The target is acylphosphatase.

Target sequence: MRHFDIQVYGRVQGVGFRFAARKEARKLGLRGWVSNEMDGSVRAAVEGPEDRCYAFIRWCRQGPGYSWVERIEIGEASCRGLGVFSIR

Starting nanobody sequence, numbered sequentially: QVQLQESGGGLVQAGGSLTLSCAVSGLTSKPLQLGWFRQAPGKEREFVAAISTLLDETYYTDSVKGRFTISRDNAKNTVFLQMNSLKPEDTAVYYCAASKYYMGGGRLREEKVNYWGQGTQVTVSS

The predicted pose of the binder on its target:
């Protein structure tokens, strides 16, 4: 069980990113959340098996649909017992 | 515990090549970024190169671009620094570094390093 904090920069708000992220995270069986940030970035937290967390991070780096991902920041932290993956 | 062990340092003439290796051992947590720093006598330790363990994105300080190549072997948790066209200015102790943080498109910052190796001496004679 691993925990990653993720921040995605680029044209990532207003393009369906959060809805796609929830769908992908739930498909991968990950817990956590995704949120739009005031600086125009998208922030997420994921908890789950290492390989599933990595798949989600790679998915975020690619960017779904109409998004355009400029860069991504990732940090590992201790698990917090996050709930079902939700949009915040 | 994550431990980093460098090897491959030594004495080489200007224009020569060396390959540094860093074996990463640890029990529970793989780093998100691996890299190399160096410290010349009388100078502060400086960033050389980094690679993300997840995305395989690389970054180099300007003075080594085109001469140094960072790579890794995921199966063996080893990071390499191939150093070609060595110059006397490259003389330094080279340190392997690992971080639980990844800053996309950026170098590994020293304050973000979680684990350091002991260092290996590279000496480039004129």
């Amino acid at each position: 069980m691993r925990h990653f904090d993720i921040q995605v920069y680029g044209r990532v708000q207003g393009v369906g990113f959060r809805f796609a992220a929830r769908k992908e995270a739930r498909k991968l069986g990950l817990r956590g959340w995704v949120s739009n940030e005031m600086d125009g970035s998208v922030r997420a937290a994921v908890e789950g098996p290492e390989d599933r967390c990595y798949a989600f991070i790679r998915w975020c780096r690619q960017g779904p649909g109409y998004s355009w991902v400029e860069r991504i920041e990732i940090g590992e932290a201790s698990c917090r017992g996050l709930g079902v993956f939700s949009i915040r | 515990q994550v431990q980093l062990q460098e090897s491959g340092g030594g004495l080489v003439q200007a224009g020569g090549s060396l390959t540094l290796s860093c074996a990463v051992s640890g029990l529970t947590s793989k780093p998100l970024q691996l890299g190399w720093f160096r410290q010349a006598p009388g100078k502060e330790r400086e960033f050389v190169a980094a690679i993300s363990t997840l995305l395989d994105e690389t970054y180099y300080t300007d003075s080594v671009k085109g001469r140094f190549t960072i790579s890794r072997d995921n199966a063996k948790n080893t990071v390499f620094l191939q150093m070609n066209s060595l110059k006397p200015e490259d003389t330094a102790v080279y340190y392997c570094a690992a971080s639980k943080y990844y800053m996309g498109g950026g170098r590994l910052r020293e304050e973000k390093v979680n684990y350091w190796g002991q260092g290996t001496q590279v000496t480039v004679s004129s």

Every structure and outcome here is a computed prediction, and no affinity has been measured.

Q: Binder L55, in CDR2, rests against R58 and R61 on a target helix. What does L55->R do?

A: It is predicted to weaken binding greatly, and the variant has no reliable pose. A positive charge beside the target's arginines is probably repelled. The starting design remains the running best.

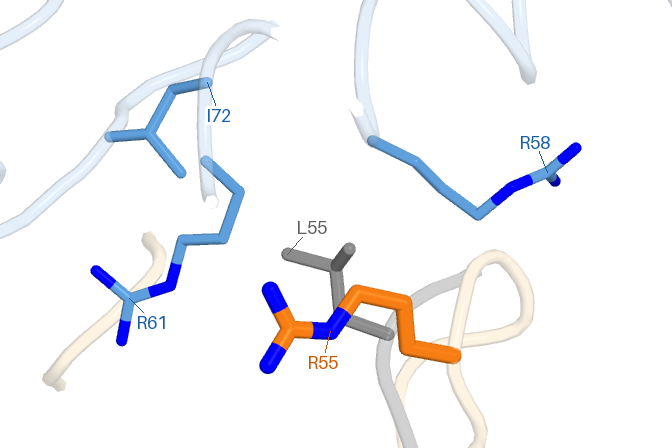
L55->R near target R58 and R61, with old side chains gray, new ones orange and target residues blue. Here and below, any dashes link polar atoms that lie close in one sampled model; some don't hold up in repeat predictions, and the text doesn't count them.

Q: Binder G104, in CDR3, forms a backbone hydrogen bond with I72 on a target strand. How does G104->R fare?

A: This variant is a far poorer predicted binder and is dropped. No dependable complex emerges, perhaps because the close backbone approach needs glycine's small size or flexibility.

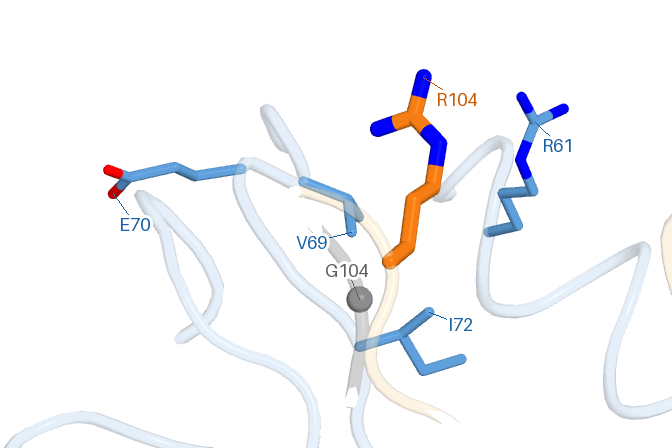
G104->R with target R61, V69, E70 and I72.

Q: Binder L54, in CDR2, lies against the target's helical Y54, I57 and R58. What follows from L54->V?

A: Predicted binding strengthens, making this the running best. Valine keeps that packing and adds a hydrogen bond from its backbone to target R58, suggesting that a shorter hydrophobic side chain seats the loop better. Elsewhere, binder S29 gains packing on target R2, while binder Y101 loses its hold on target E73 and I74.

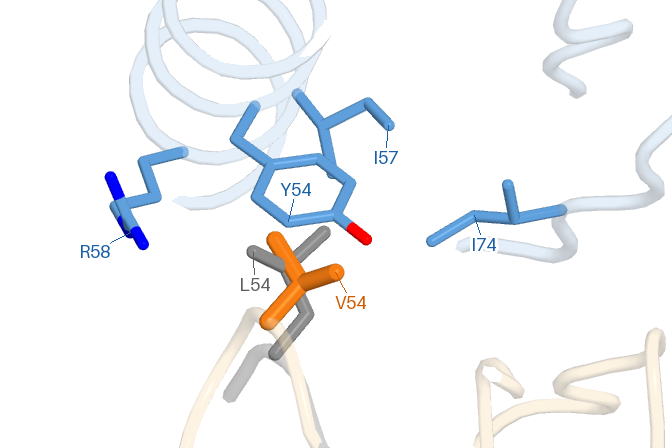
L54->V with target Y54, I57, R58 and I74.

Q: What about L55->N, again replacing the binder leucine that touches target R58 and R61?

A: The substitution is predicted to weaken binding and is not kept. Asparagine reaches R58 but not R61, and new contacts from binder L32 and T53 to target Y54 do not compensate. Leucine probably suits the arginines' hydrocarbon stems better than a polar group does.

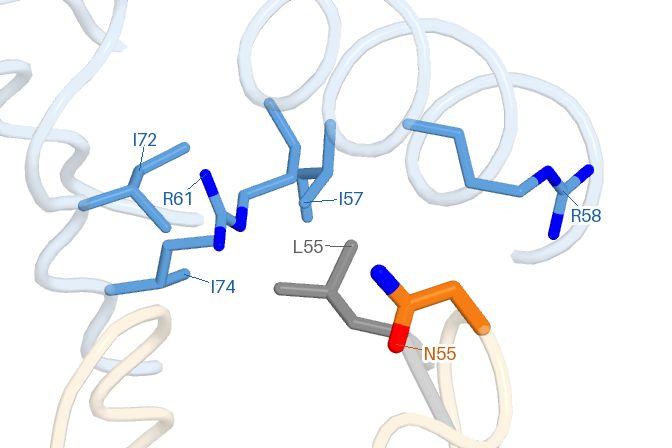
L55->N with target I57, R58, R61, I72 and I74.

Q: Binder V54 packs against target Y54, I57 and R58, with a backbone hydrogen bond to R58. What does V54->G do?

A: It gives a much poorer predicted binder, so valine stays. Glycine only grazes Y54 and R58, and the hydrogen bond disappears. The site seems to need a compact side chain to fill it.

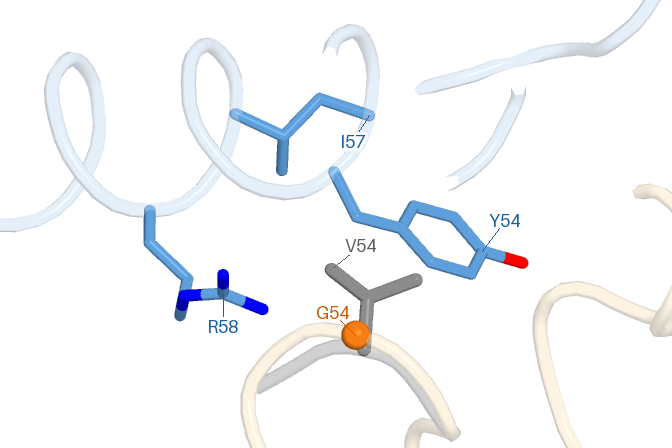
V54->G with target Y54, I57 and R58.

Q: Binder P31, in CDR1, has no lasting target contact, V54 sits on the target helix, and M103, in CDR3, touches target E73. How do P31->L, V54->L and M103->S fare together?

A: They are predicted to weaken binding and are discarded. L31 makes no stable contact, L54 loses target R58, and S103 merely brushes target I72 and E73. Binder K100 also loses its backbone bond to target E76. The return to leucine plausibly contributes, given the earlier comparison with valine, but the blame cannot be apportioned.

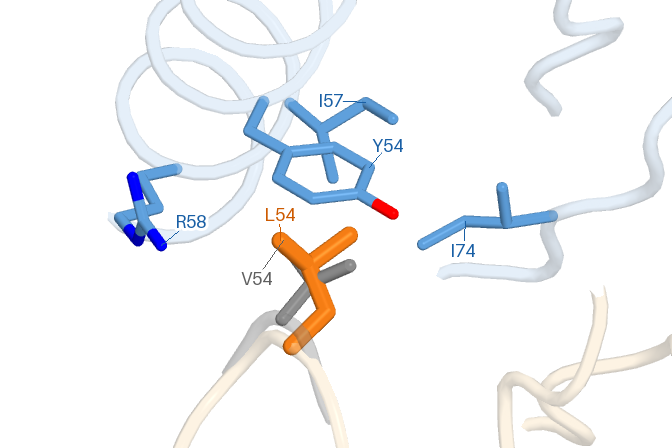
V54->L with target Y54, I57, R58 and I74.

Q: Binder S29, in CDR1, touches target R2 and hydrogen-bonds to E76, while binder V54 and L55 cover the target helix. What comes of S29->R, V54->P and L55->N?

A: Predicted binding weakens sharply, with no trustworthy pose, and none is kept. Asparagine was already unfavorable alone. Proline may distort CDR2, and arginine may repel target R2, though neither effect is isolated.

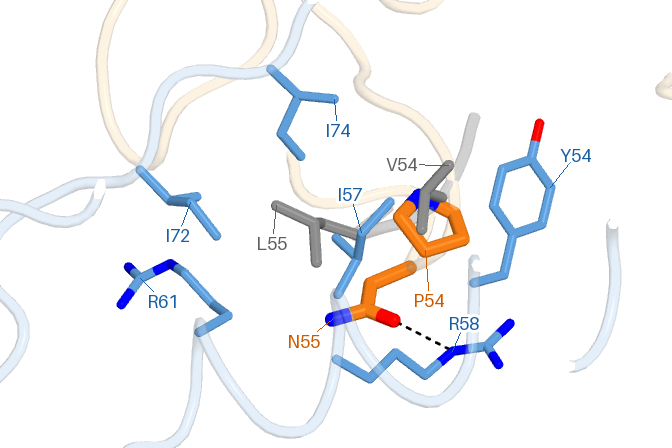
V54->P and L55->N with target Y54, I57, R58, R61, I72 and I74.

Q: Binder Y102, in CDR3, packs against target I72 and I74 and pairs its backbone with I74. What does Y102->H do?

A: Predicted binding is about the same, so tyrosine stays. Histidine preserves those contacts and hydrogen-bonds to the I72 backbone, while binder G104 loses its own bond there. Either ring seems adequate.

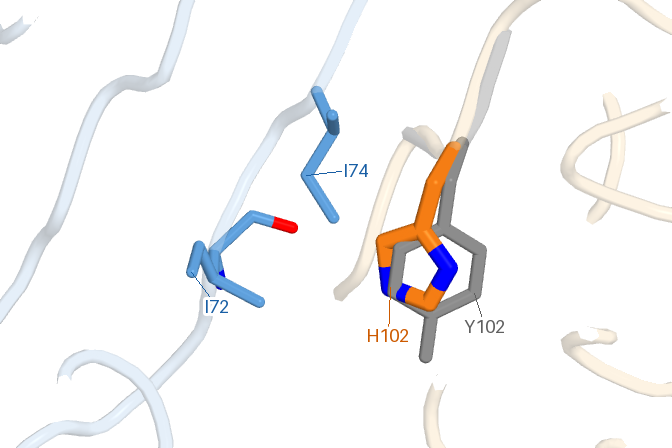
Y102->H with target I72 and I74.

Q: Binder S29 contacts target R2 and E76, the backbone of binder K30 bonds to R2, and binder E57, in CDR2, forms a salt bridge with target R61. What about S29->Q, K30->P and E57->D?

A: The variant is a comparable predicted binder and is not adopted. Q29 hydrogen-bonds to target R2 and the M1 backbone, and P30 keeps the R2 bond while touching target E50. The shorter D57 loses the salt bridge. Gains and losses may cancel, or these contacts may matter little.

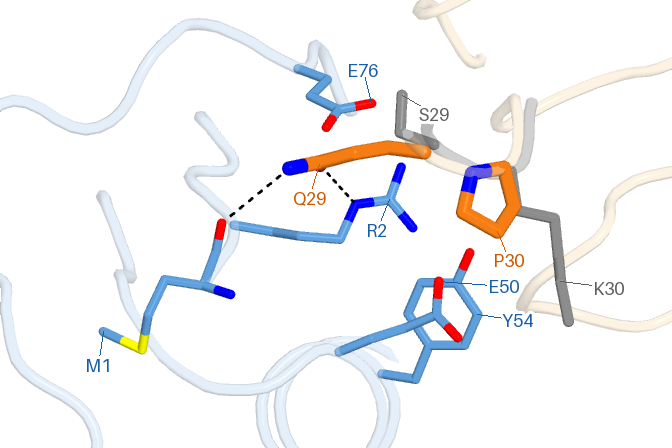
S29->Q and K30->P with target M1, R2, E50, Y54 and E76.

Q: Binder Y101, in CDR3, leans on target G75. How does Y101->L fare?

A: Predicted binding hardly changes, and the running best stands. Leucine only skims target I74 and G75, so the tyrosine ring probably contributes little.

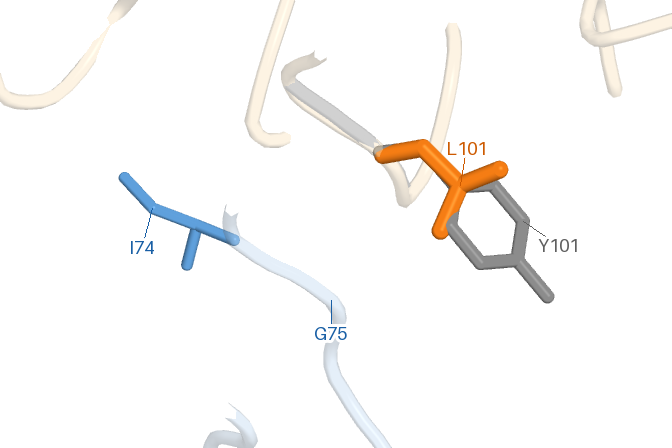
Y101->L with target I74 and G75.

Q: Binder P31 and G105 make no persistent target contact, and M103 touches target E73. What do P31->I, M103->E and G105->Y do?

A: Together they give a better predicted binder, and all are carried into the running best. I31 remains without a stable partner. The E103 backbone hydrogen-bonds to R71 on the target strand, and Y105 both packs against R71 and hydrogen-bonds to it. Binder K30 gains a salt bridge with target E76, although binder L32 loses target F4 and binder K100 loses its E76 backbone bond. Engaging R71 may explain the gain, but no single substitution can be credited.

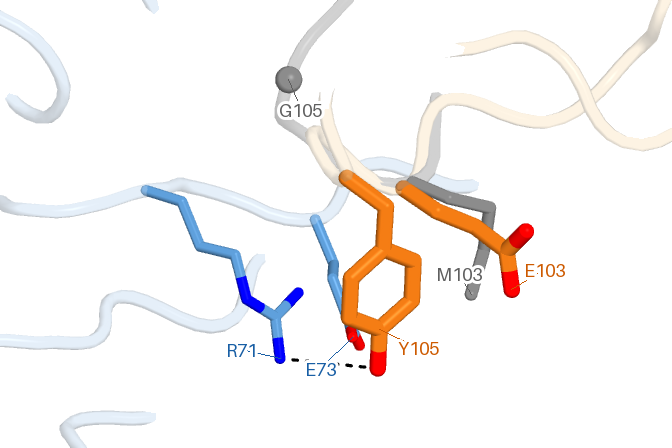
M103->E and G105->Y with target R71 and E73.

Q: Binder K30 forms a salt bridge with target E76, the E103 backbone bonds to target R71, and N114, in CDR3, has no regular partner. What follows from K30->R, E103->R and N114->D?

A: The combination is predicted to weaken binding and is set aside. R30 keeps the E76 bridge, R103 forms one with target E73, and D114 finds no steady contact. Binder residues 103 and 105 both lose their hydrogen bonds to target R71, which may outweigh the new charge pair.

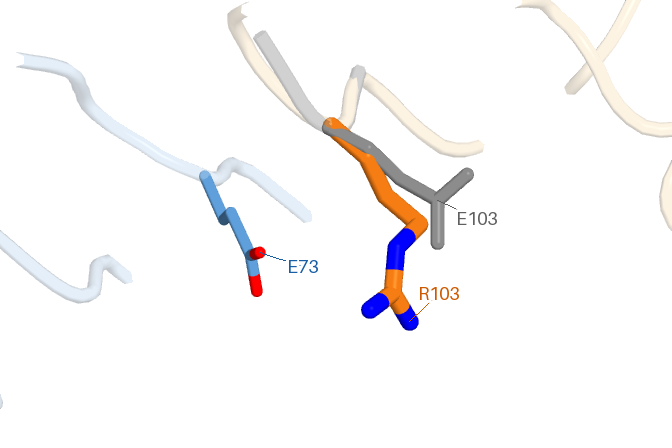
E103->R with target E73.

Q: Binder Y101 now only brushes target I74. What does Y101->R do?

A: It leaves predicted binding essentially unchanged, and tyrosine is retained. Arginine makes just glancing contact with target E73, I74 and G75. As with leucine, this suggests a tolerant position.

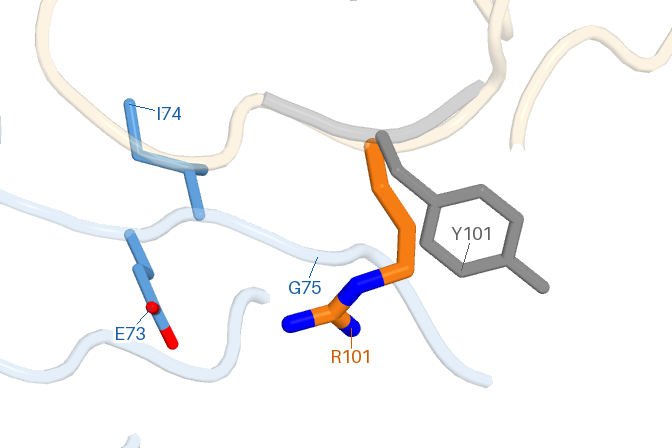
Y101->R with target E73, I74 and G75.

Q: Binder L32, in CDR1, sits against I74 and G75 on the target strand. How does L32->D fare?

A: The result is a far poorer predicted binder with no convincing pose, so leucine stays. Burying a carboxylate against this nonpolar patch probably costs it water without supplying a partner.

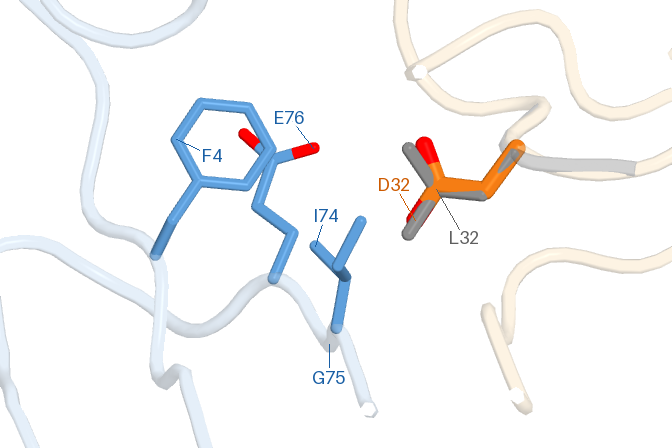
L32->D laid onto the earlier design's pose, with target F4, I74, G75 and E76.

Q: Binder Y105, in CDR3, packs against target R71 and hydrogen-bonds to it. What does Y105->R do?

A: It is predicted to strengthen binding and becomes the running best. Arginine still lies along R71 and adds a salt bridge with target E73. That attraction apparently outweighs both the lost hydrogen bond and the like charge of R71.

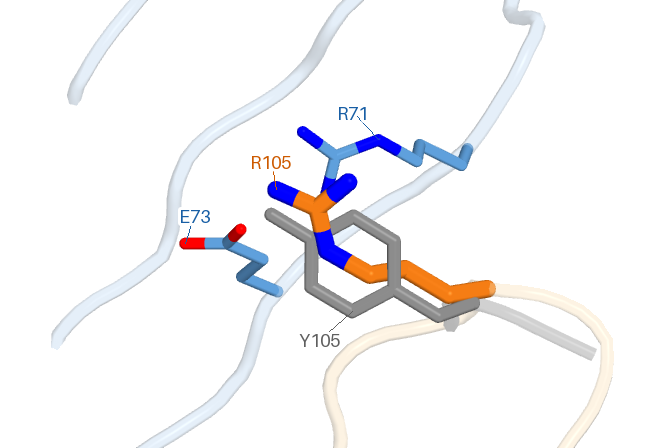
Y105->R with target R71 and E73.

Q: Binder R105 contacts target R71 and E73, while binder Q33, in CDR1, and N114 have no lasting partners. What comes of Q33->N, R105->Y and N114->D?

A: Predicted binding weakens, and the variant is dropped. None of the new residues holds a target contact, although binder Y101 gains contacts with target E73, I74 and G75. Losing the salt bridge is a likely cause, in line with the previous variant, but the other substitutions may contribute.

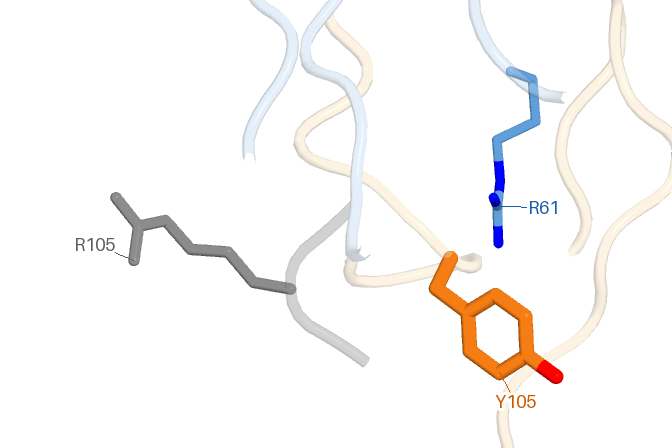
R105->Y, with the old binder laid onto the new pose and target R61 shown.

The best design overall carries P31->I, L54->V, M103->E and G105->R. It is a far better predicted binder than the start, and its interface is modelled with confidence.

Final sequence: QVQLQESGGGLVQAGGSLTLSCAVSGLTSKILQLGWFRQAPGKEREFVAAISTVLDETYYTDSVKGRFTISRDNAKNTVFLQMNSLKPEDTAVYYCAASKYYEGRGRLREEKVNYWGQGTQVTVSS

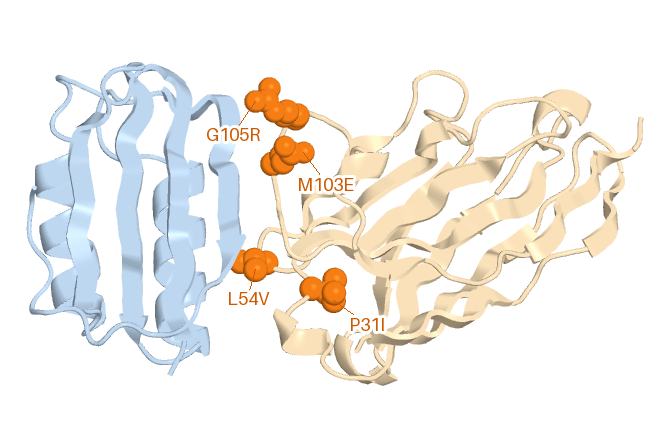
The final complex, target pale blue and binder pale orange, with side chains that differ from the start as orange spheres.

On the target's helix, the predictions favor a compact hydrophobic valine at binder 54, against target Y54, I57 and R58, and leucine at binder 55, across target R58 and R61. Along the target's strand, they favor leucine at binder 32 over I74 and G75, a tyrosine or histidine ring at binder 102 with its backbone paired to I74, and arginine at binder 105 reaching R71 and E73. Binder K30 and E57 add salt bridges to target E76 and R61, and the binder E103 backbone holds target R71, though none of these is tested alone. Binder 101 is tolerant.

The predictions argue against aspartate at binder 32, glycine at 54, arginine or asparagine at 55, and arginine in place of G104. They favor preserving the nonpolar core, with charge added at its edge where it finds a partner without displacing other contacts.